# Reading a nanobody's interface with a fatty acyl-CoA reductase

A phenylalanine sits on a helix near the start of the target chain, and all three binding loops of the starting nanobody gather around it. The target is a fatty acyl-CoA reductase from the 50 kb inversion clade, and the sequence here may be just one domain of it.

Target sequence: MDLGRVQHFLQGTTILIIGATGFLAKVFLEKVLRVQPDIKKLYLLLRASNSDIASQRLQNEVIQTDLFRVLRDKWGKDFDSFISQKVVVVAGDISLENFGLENVNLQNEMLEEIDIIVNFAACTKFHER

Starting nanobody: DVQLVESGGGLVQPGGSLRLSCAASGRTFSKLIMGWFRQAPGKAREFVVAINRGGGTNDAVSLEGRFTISRDNAKNTVYLQINSLRPEDTAVYYCASISMIISVDDIAVSDVDYWGQGTLVTVSS

Residues are numbered sequentially along each chain, not by an antibody scheme. The phenylalanine is the target's F9, with R5 nearby, and the site also takes in D115 and the strand that follows it. Every structure and binding outcome here is predicted by computation, and none is measured.

## I101L

What happens when the binder's I101, in CDR3, becomes its isomer leucine? Predicted binding is much stronger than for the starting design.

Both residues rest against the target's F9 and form backbone hydrogen bonds with its D115 and I117, but leucine also reaches target I116. Elsewhere, the backbone of binder D105 gains a hydrogen bond to target R5. Leucine branches farther from the backbone, which may fit this hydrophobic patch better. This variant becomes the running best.

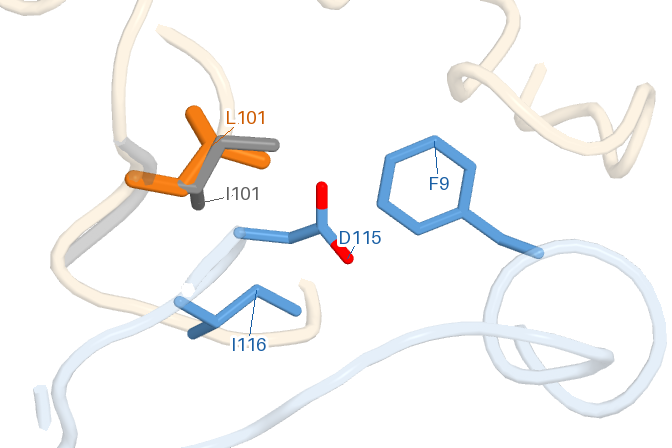
I101L is shown with the old side chain in gray, the new one in orange, and target residues F9, D115 and I116 in blue. Here and below, any dashes link polar atoms that lie close in one sampled model; the discussion ignores those that don't recur across predictions.

## D106V

Does it matter if valine replaces the binder's charged D106, also in CDR3? The swap is predicted to boost binding.

Neither residue keeps a lasting contact with the target, so the contacts do not explain the gain. D106V joins I101L in the running best.

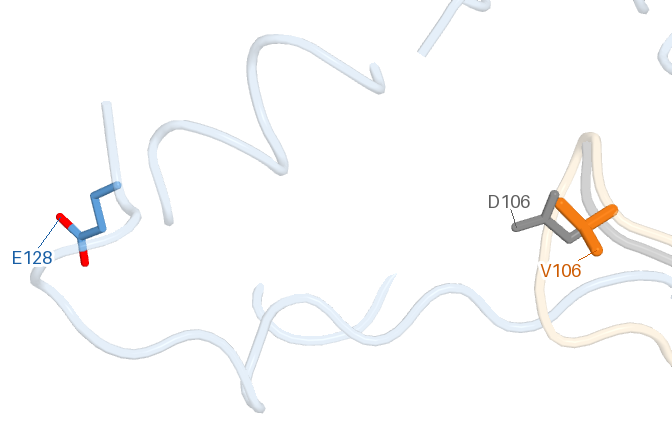
D106V is shown with target residue E128.

## L101I

With V106 in place, what if binder position 101 returns to isoleucine? The variant scores far below the running best.

The contact with target I116 disappears, while those with F9 and the target backbone persist. Binder K31 also loses its salt bridge to target E112, and binder N58 its hydrogen bond to target R5. Side-chain shape appears to matter in both backgrounds, and L101 stays.

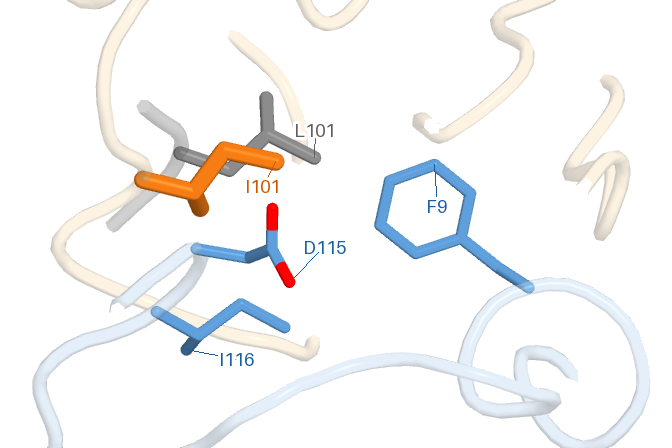
L101I appears beside target residues F9, D115 and I116.

## S103I

How does a larger, hydrophobic side chain fare at the binder's S103, in CDR3? It is expected to reduce affinity sharply.

Serine only grazes the target's I116 and I117. Isoleucine meets target F126 instead, and the nanobody settles differently: binder R53 rearranges its hydrogen bonds, and binder K31 parts from target E112. The extra bulk may not fit the earlier arrangement, so S103 is kept.

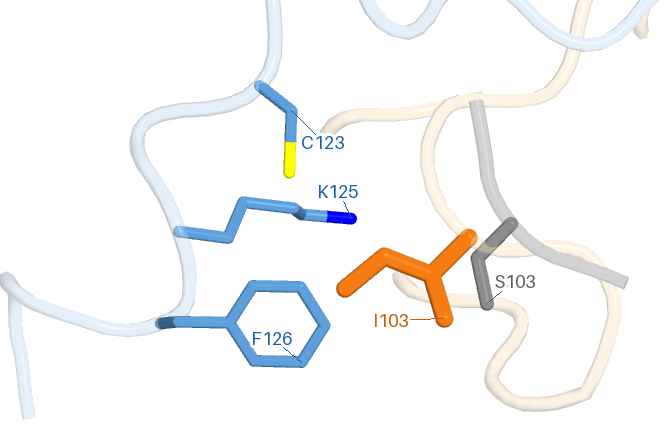
S103I is shown with target residues C123, K125 and F126, with the old binder laid onto the new pose.

## N58S

What does shortening the binder's N58, in CDR2, to serine do? Predicted binding is weaker.

Both side chains touch target F9, but only asparagine hydrogen-bonds to target R5. The backbone of binder D105 loses its bond to that arginine too. Serine is probably too short to reach R5, and the running best retains N58.

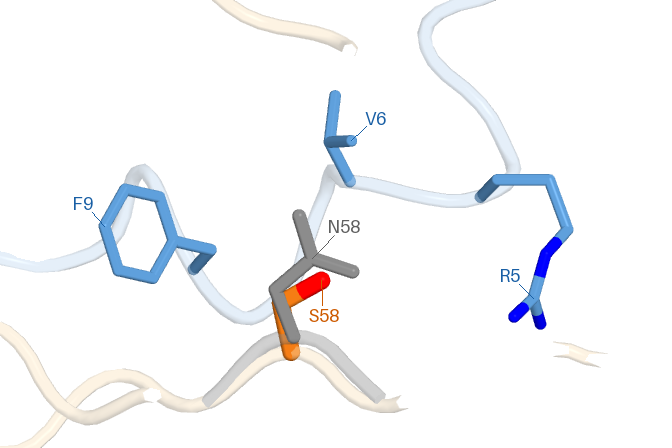
N58S is drawn with target residues R5, V6 and F9.

## G56R

And if the binder's G56, in CDR2, becomes arginine? This swap is predicted to diminish binding greatly.

Glycine brushes the target's H8 and F9, whereas arginine lies against target Q11 and hydrogen-bonds to its backbone. The nanobody moves, and binder R53, despite gaining other contacts, loses its salt bridge with target D115. Making room for arginine seems to cost more than it brings, so G56 remains.

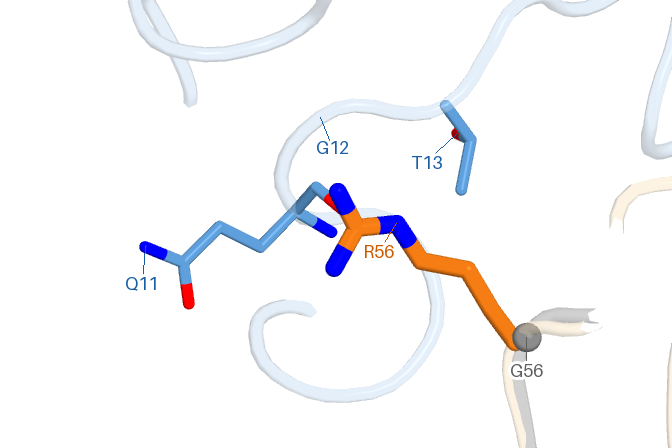
G56R is shown with target residues Q11, G12 and T13, with the old binder overlaid on the new pose.

## G54K

What about lysine at the binder's G54, another CDR2 glycine? The swap is expected to enhance affinity.

Glycine has no regular partner on the target. Lysine lies along target D115, forms a salt bridge with it and hydrogen-bonds to the backbone of target G12. These gains plausibly outweigh the like charge of target K40 nearby. Meanwhile, binder L101 trades its backbone bond with target D115 for one with N119. The running best now carries G54K, I101L and D106V.

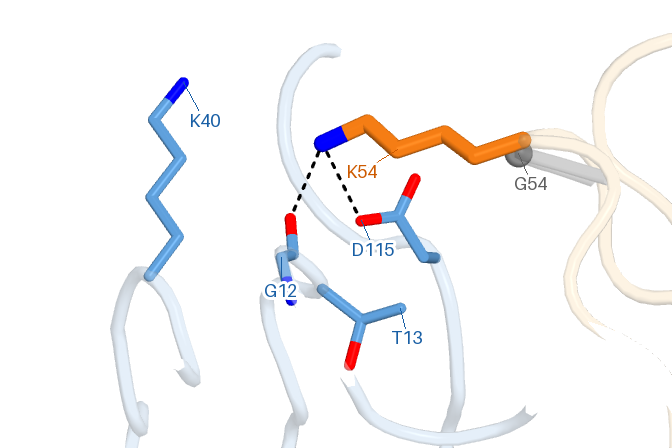
G54K appears with target residues G12, T13, K40 and D115, with the old binder laid onto the new pose.

## G56H

With K54 present, how does histidine do at binder position 56? It scores below the running best.

Histidine makes fuller contact than glycine, touching the target's H8, F9 and Q11 and bonding to the backbones of H8 and Q11. Yet binder K54 loses its hydrogen bond to target G12, and binder N58 its bond to target R5. As with arginine, a large side chain here appears to unsettle its neighbours. Glycine stays.

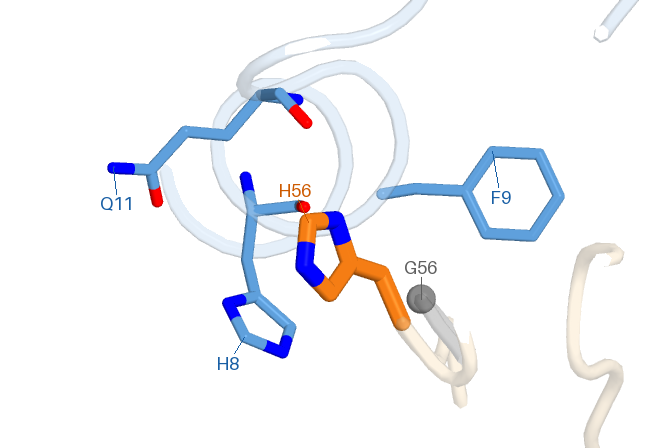
G56H is drawn beside target residues H8, F9 and Q11.

## V104Y

What follows when the binder's V104, in CDR3, becomes tyrosine? Predicted binding weakens.

Valine nestles against the target's L10 and F28. Tyrosine keeps F28 and reaches target M1 and F120, but gives up L10. Next door, binder D105 loses its hydrogen bonds to target D2 and R5. The ring may push the loop out of place, and the swap is dropped.

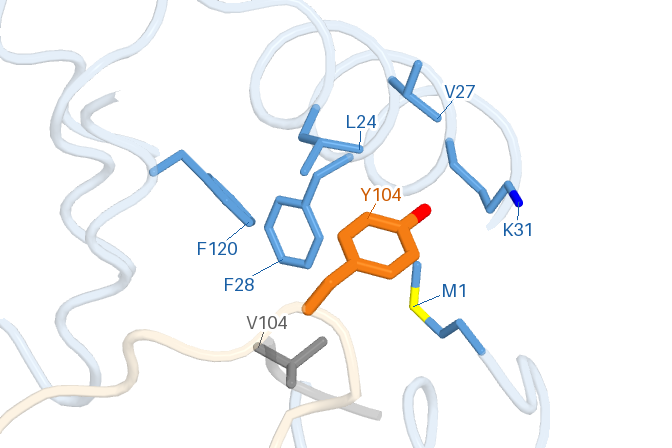
V104Y is shown with target residues M1, L24, V27, F28, K31 and F120, with the old binder overlaid on the new pose.

## L101S

How does a small polar residue, serine, compare with the binder's L101? Predicted binding is far weaker.

Leucine contacts target F9 and pairs its backbone with target I117 and N119. Serine merely touches I117, the nanobody repositions, and binder M100 takes over the backbone bond to I117. A well-fitted hydrophobic side chain probably helps hold CDR3 in register with the target strand. L101 is retained.

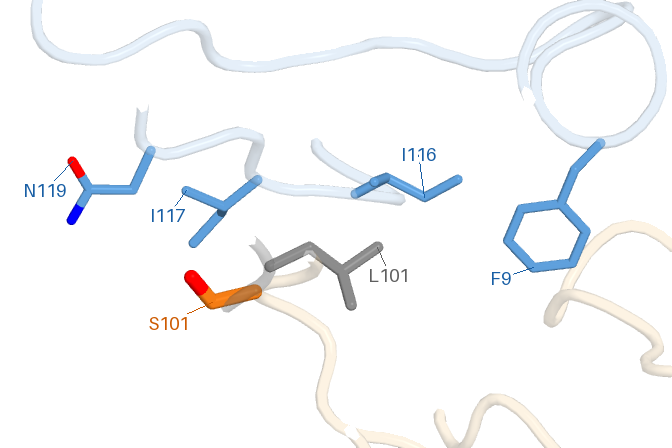
L101S appears with target residues F9, I116, I117 and N119.

## T57K

Does lysine at the binder's T57, in CDR2, change the picture? The variant scores about level with the running best.

Both residues lean on target H8 and hydrogen-bond to it through their backbone. Lysine lacks threonine's side-chain bond to H8 but adds a backbone bond with target F9. The exchange may simply balance out, and T57 stays.

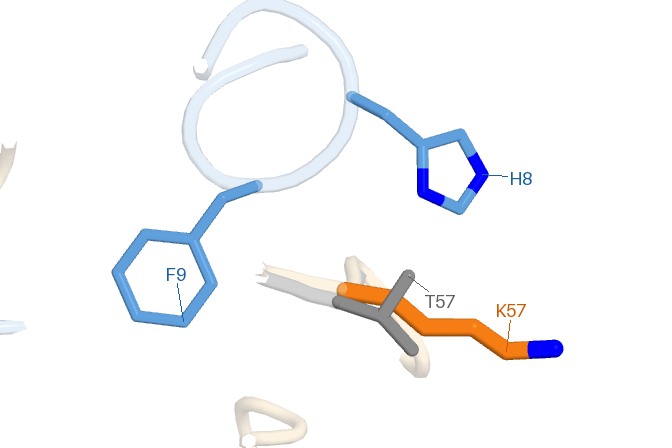
T57K is drawn with target residues H8 and F9.

## D105P

What does proline do in place of the binder's D105, in CDR3? It is expected to reduce affinity substantially.

Aspartate sits against the target's M1 and V6, hydrogen-bonds to the backbone of target D2 and uses its own backbone to bond with target R5. Proline holds none of these contacts, and binder L101 and V104 lose target F9 and L10, respectively. Proline has no polar side chain and restricts the backbone, and either could contribute. D105 is kept.

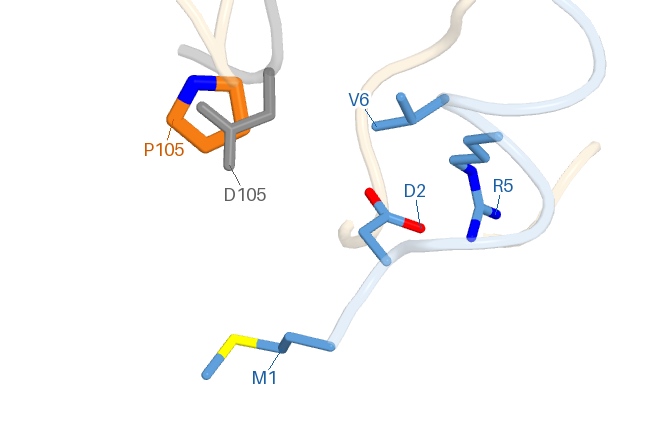
D105P is shown beside target residues M1, D2, R5 and V6.

## V104I

What if the binder's V104 grows by just one carbon, to isoleucine? The swap is predicted to diminish binding.

Isoleucine keeps the target's L10 and F28 and adds M1 and V118. However, binder D105 loses its hydrogen bond to target D2, as it does beside tyrosine, and binder D59 loses its backbone bond to target R5. Extra bulk here seems to come at the expense of polar contacts, so valine remains.

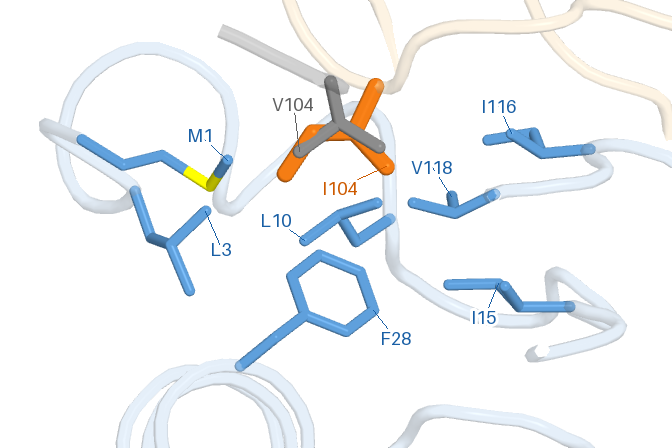
V104I appears among target residues M1, L3, L10, I15, F28, I116 and V118.

## G55S

How does the binder's G55, in CDR2, respond to serine? Predicted binding is essentially unchanged.

Either residue only skims target H8, which suggests room for a small side chain but little for it to do. The running best keeps G55.

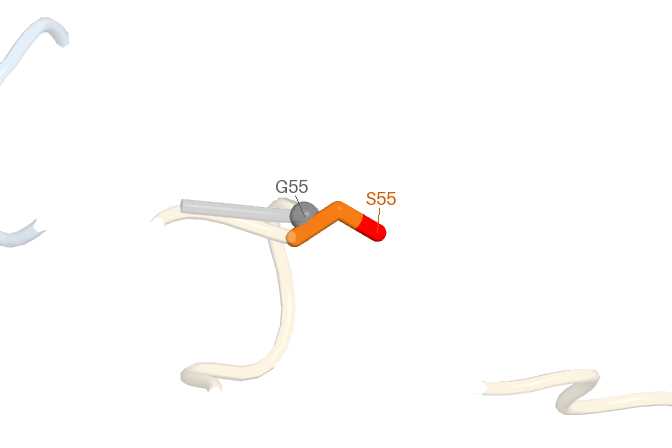
G55S is shown with no target residue close enough to be drawn.

## N58L

What happens when leucine, similar in size but nonpolar, replaces the binder's N58? Expected affinity stays about the same.

Leucine still touches target F9 and rests against target R5 instead of hydrogen-bonding to it. Binder F29 and L32 gain contact with target I117, while binder K54 loses its bond to target G12. Set beside the serine variant, this suggests that reaching R5 matters more than the type of contact. The swap is not carried forward.

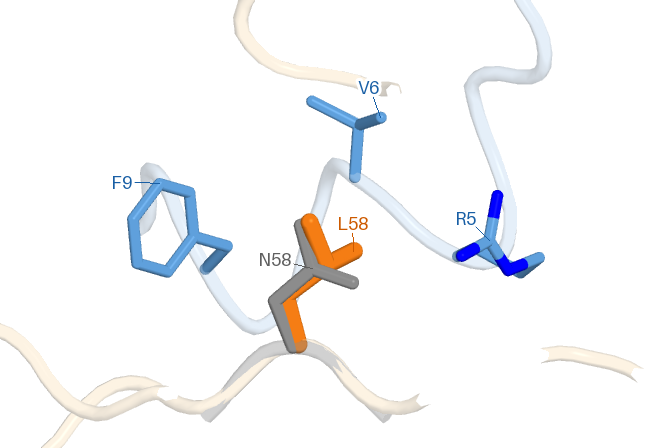
N58L is drawn with target residues R5, V6 and F9.

## N52L

And the same swap at the binder's N52, also in CDR2? This variant scores far below the running best.

Asparagine both touches target F9 and hydrogen-bonds to its backbone. Leucine contacts F9 and target I116, but its side chain cannot form that bond. Binder I33 also loses F9, and binder N58 its hydrogen bond to target R5. The amide probably helps position CDR2, and N52 stays.

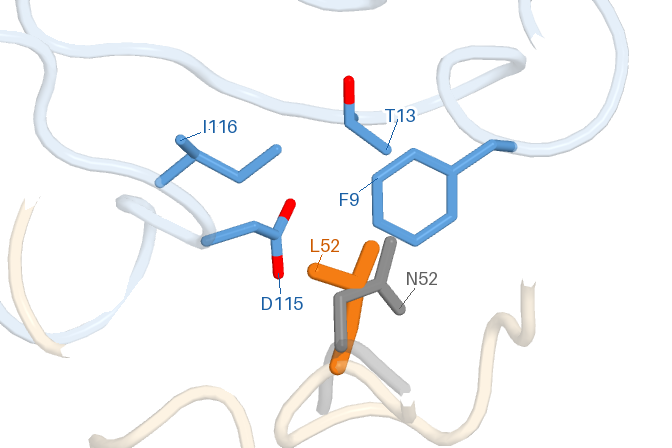
N52L appears beside target residues F9, T13, D115 and I116.

## What does this target want from a binder?

The best design overall combines G54K, I101L and D106V. Its predicted binding is much stronger than that of the starting nanobody, and its interface is modelled with moderate confidence.

Final nanobody: DVQLVESGGGLVQPGGSLRLSCAASGRTFSKLIMGWFRQAPGKAREFVVAINRKGGTNDAVSLEGRFTISRDNAKNTVYLQINSLRPEDTAVYYCASISMLISVDVIAVSDVDYWGQGTLVTVSS

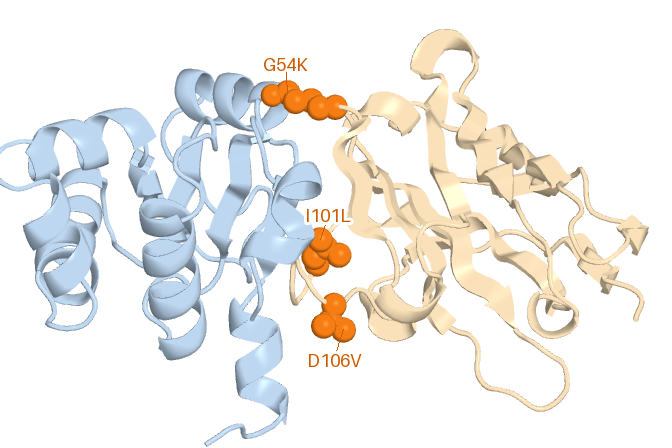
The whole final complex is shown with the target in pale blue, the binder in pale orange and the side chains that differ from the start as orange spheres.

In CDR3, the predictions favor hydrophobic side chains of a particular shape. Leucine at binder position 101 meets target F9 while its backbone pairs with the target strand, and it scores far above isoleucine or serine. Compact valine at 104 suits the target's L10 and F28, and aspartate at 105 ties the loop to the target's D2 and R5. Valine is favored over aspartate at 106 for reasons the contacts do not reveal.

In CDR2, they favor well-placed polar groups: asparagine at binder position 52 for the backbone of target F9, and lysine at 54 alongside binder R53 for the negative charge of target D115. Binder position 58 appears to need enough length to reach target R5, while 55 tolerates serine and 57 tolerates lysine.

The predictions argue against extra bulk at binder positions 56, 103 and 104, proline at 105 and leucine at 52. Several of those swaps add contacts of their own while others vanish nearby, so a side chain is best judged by what happens across the whole interface.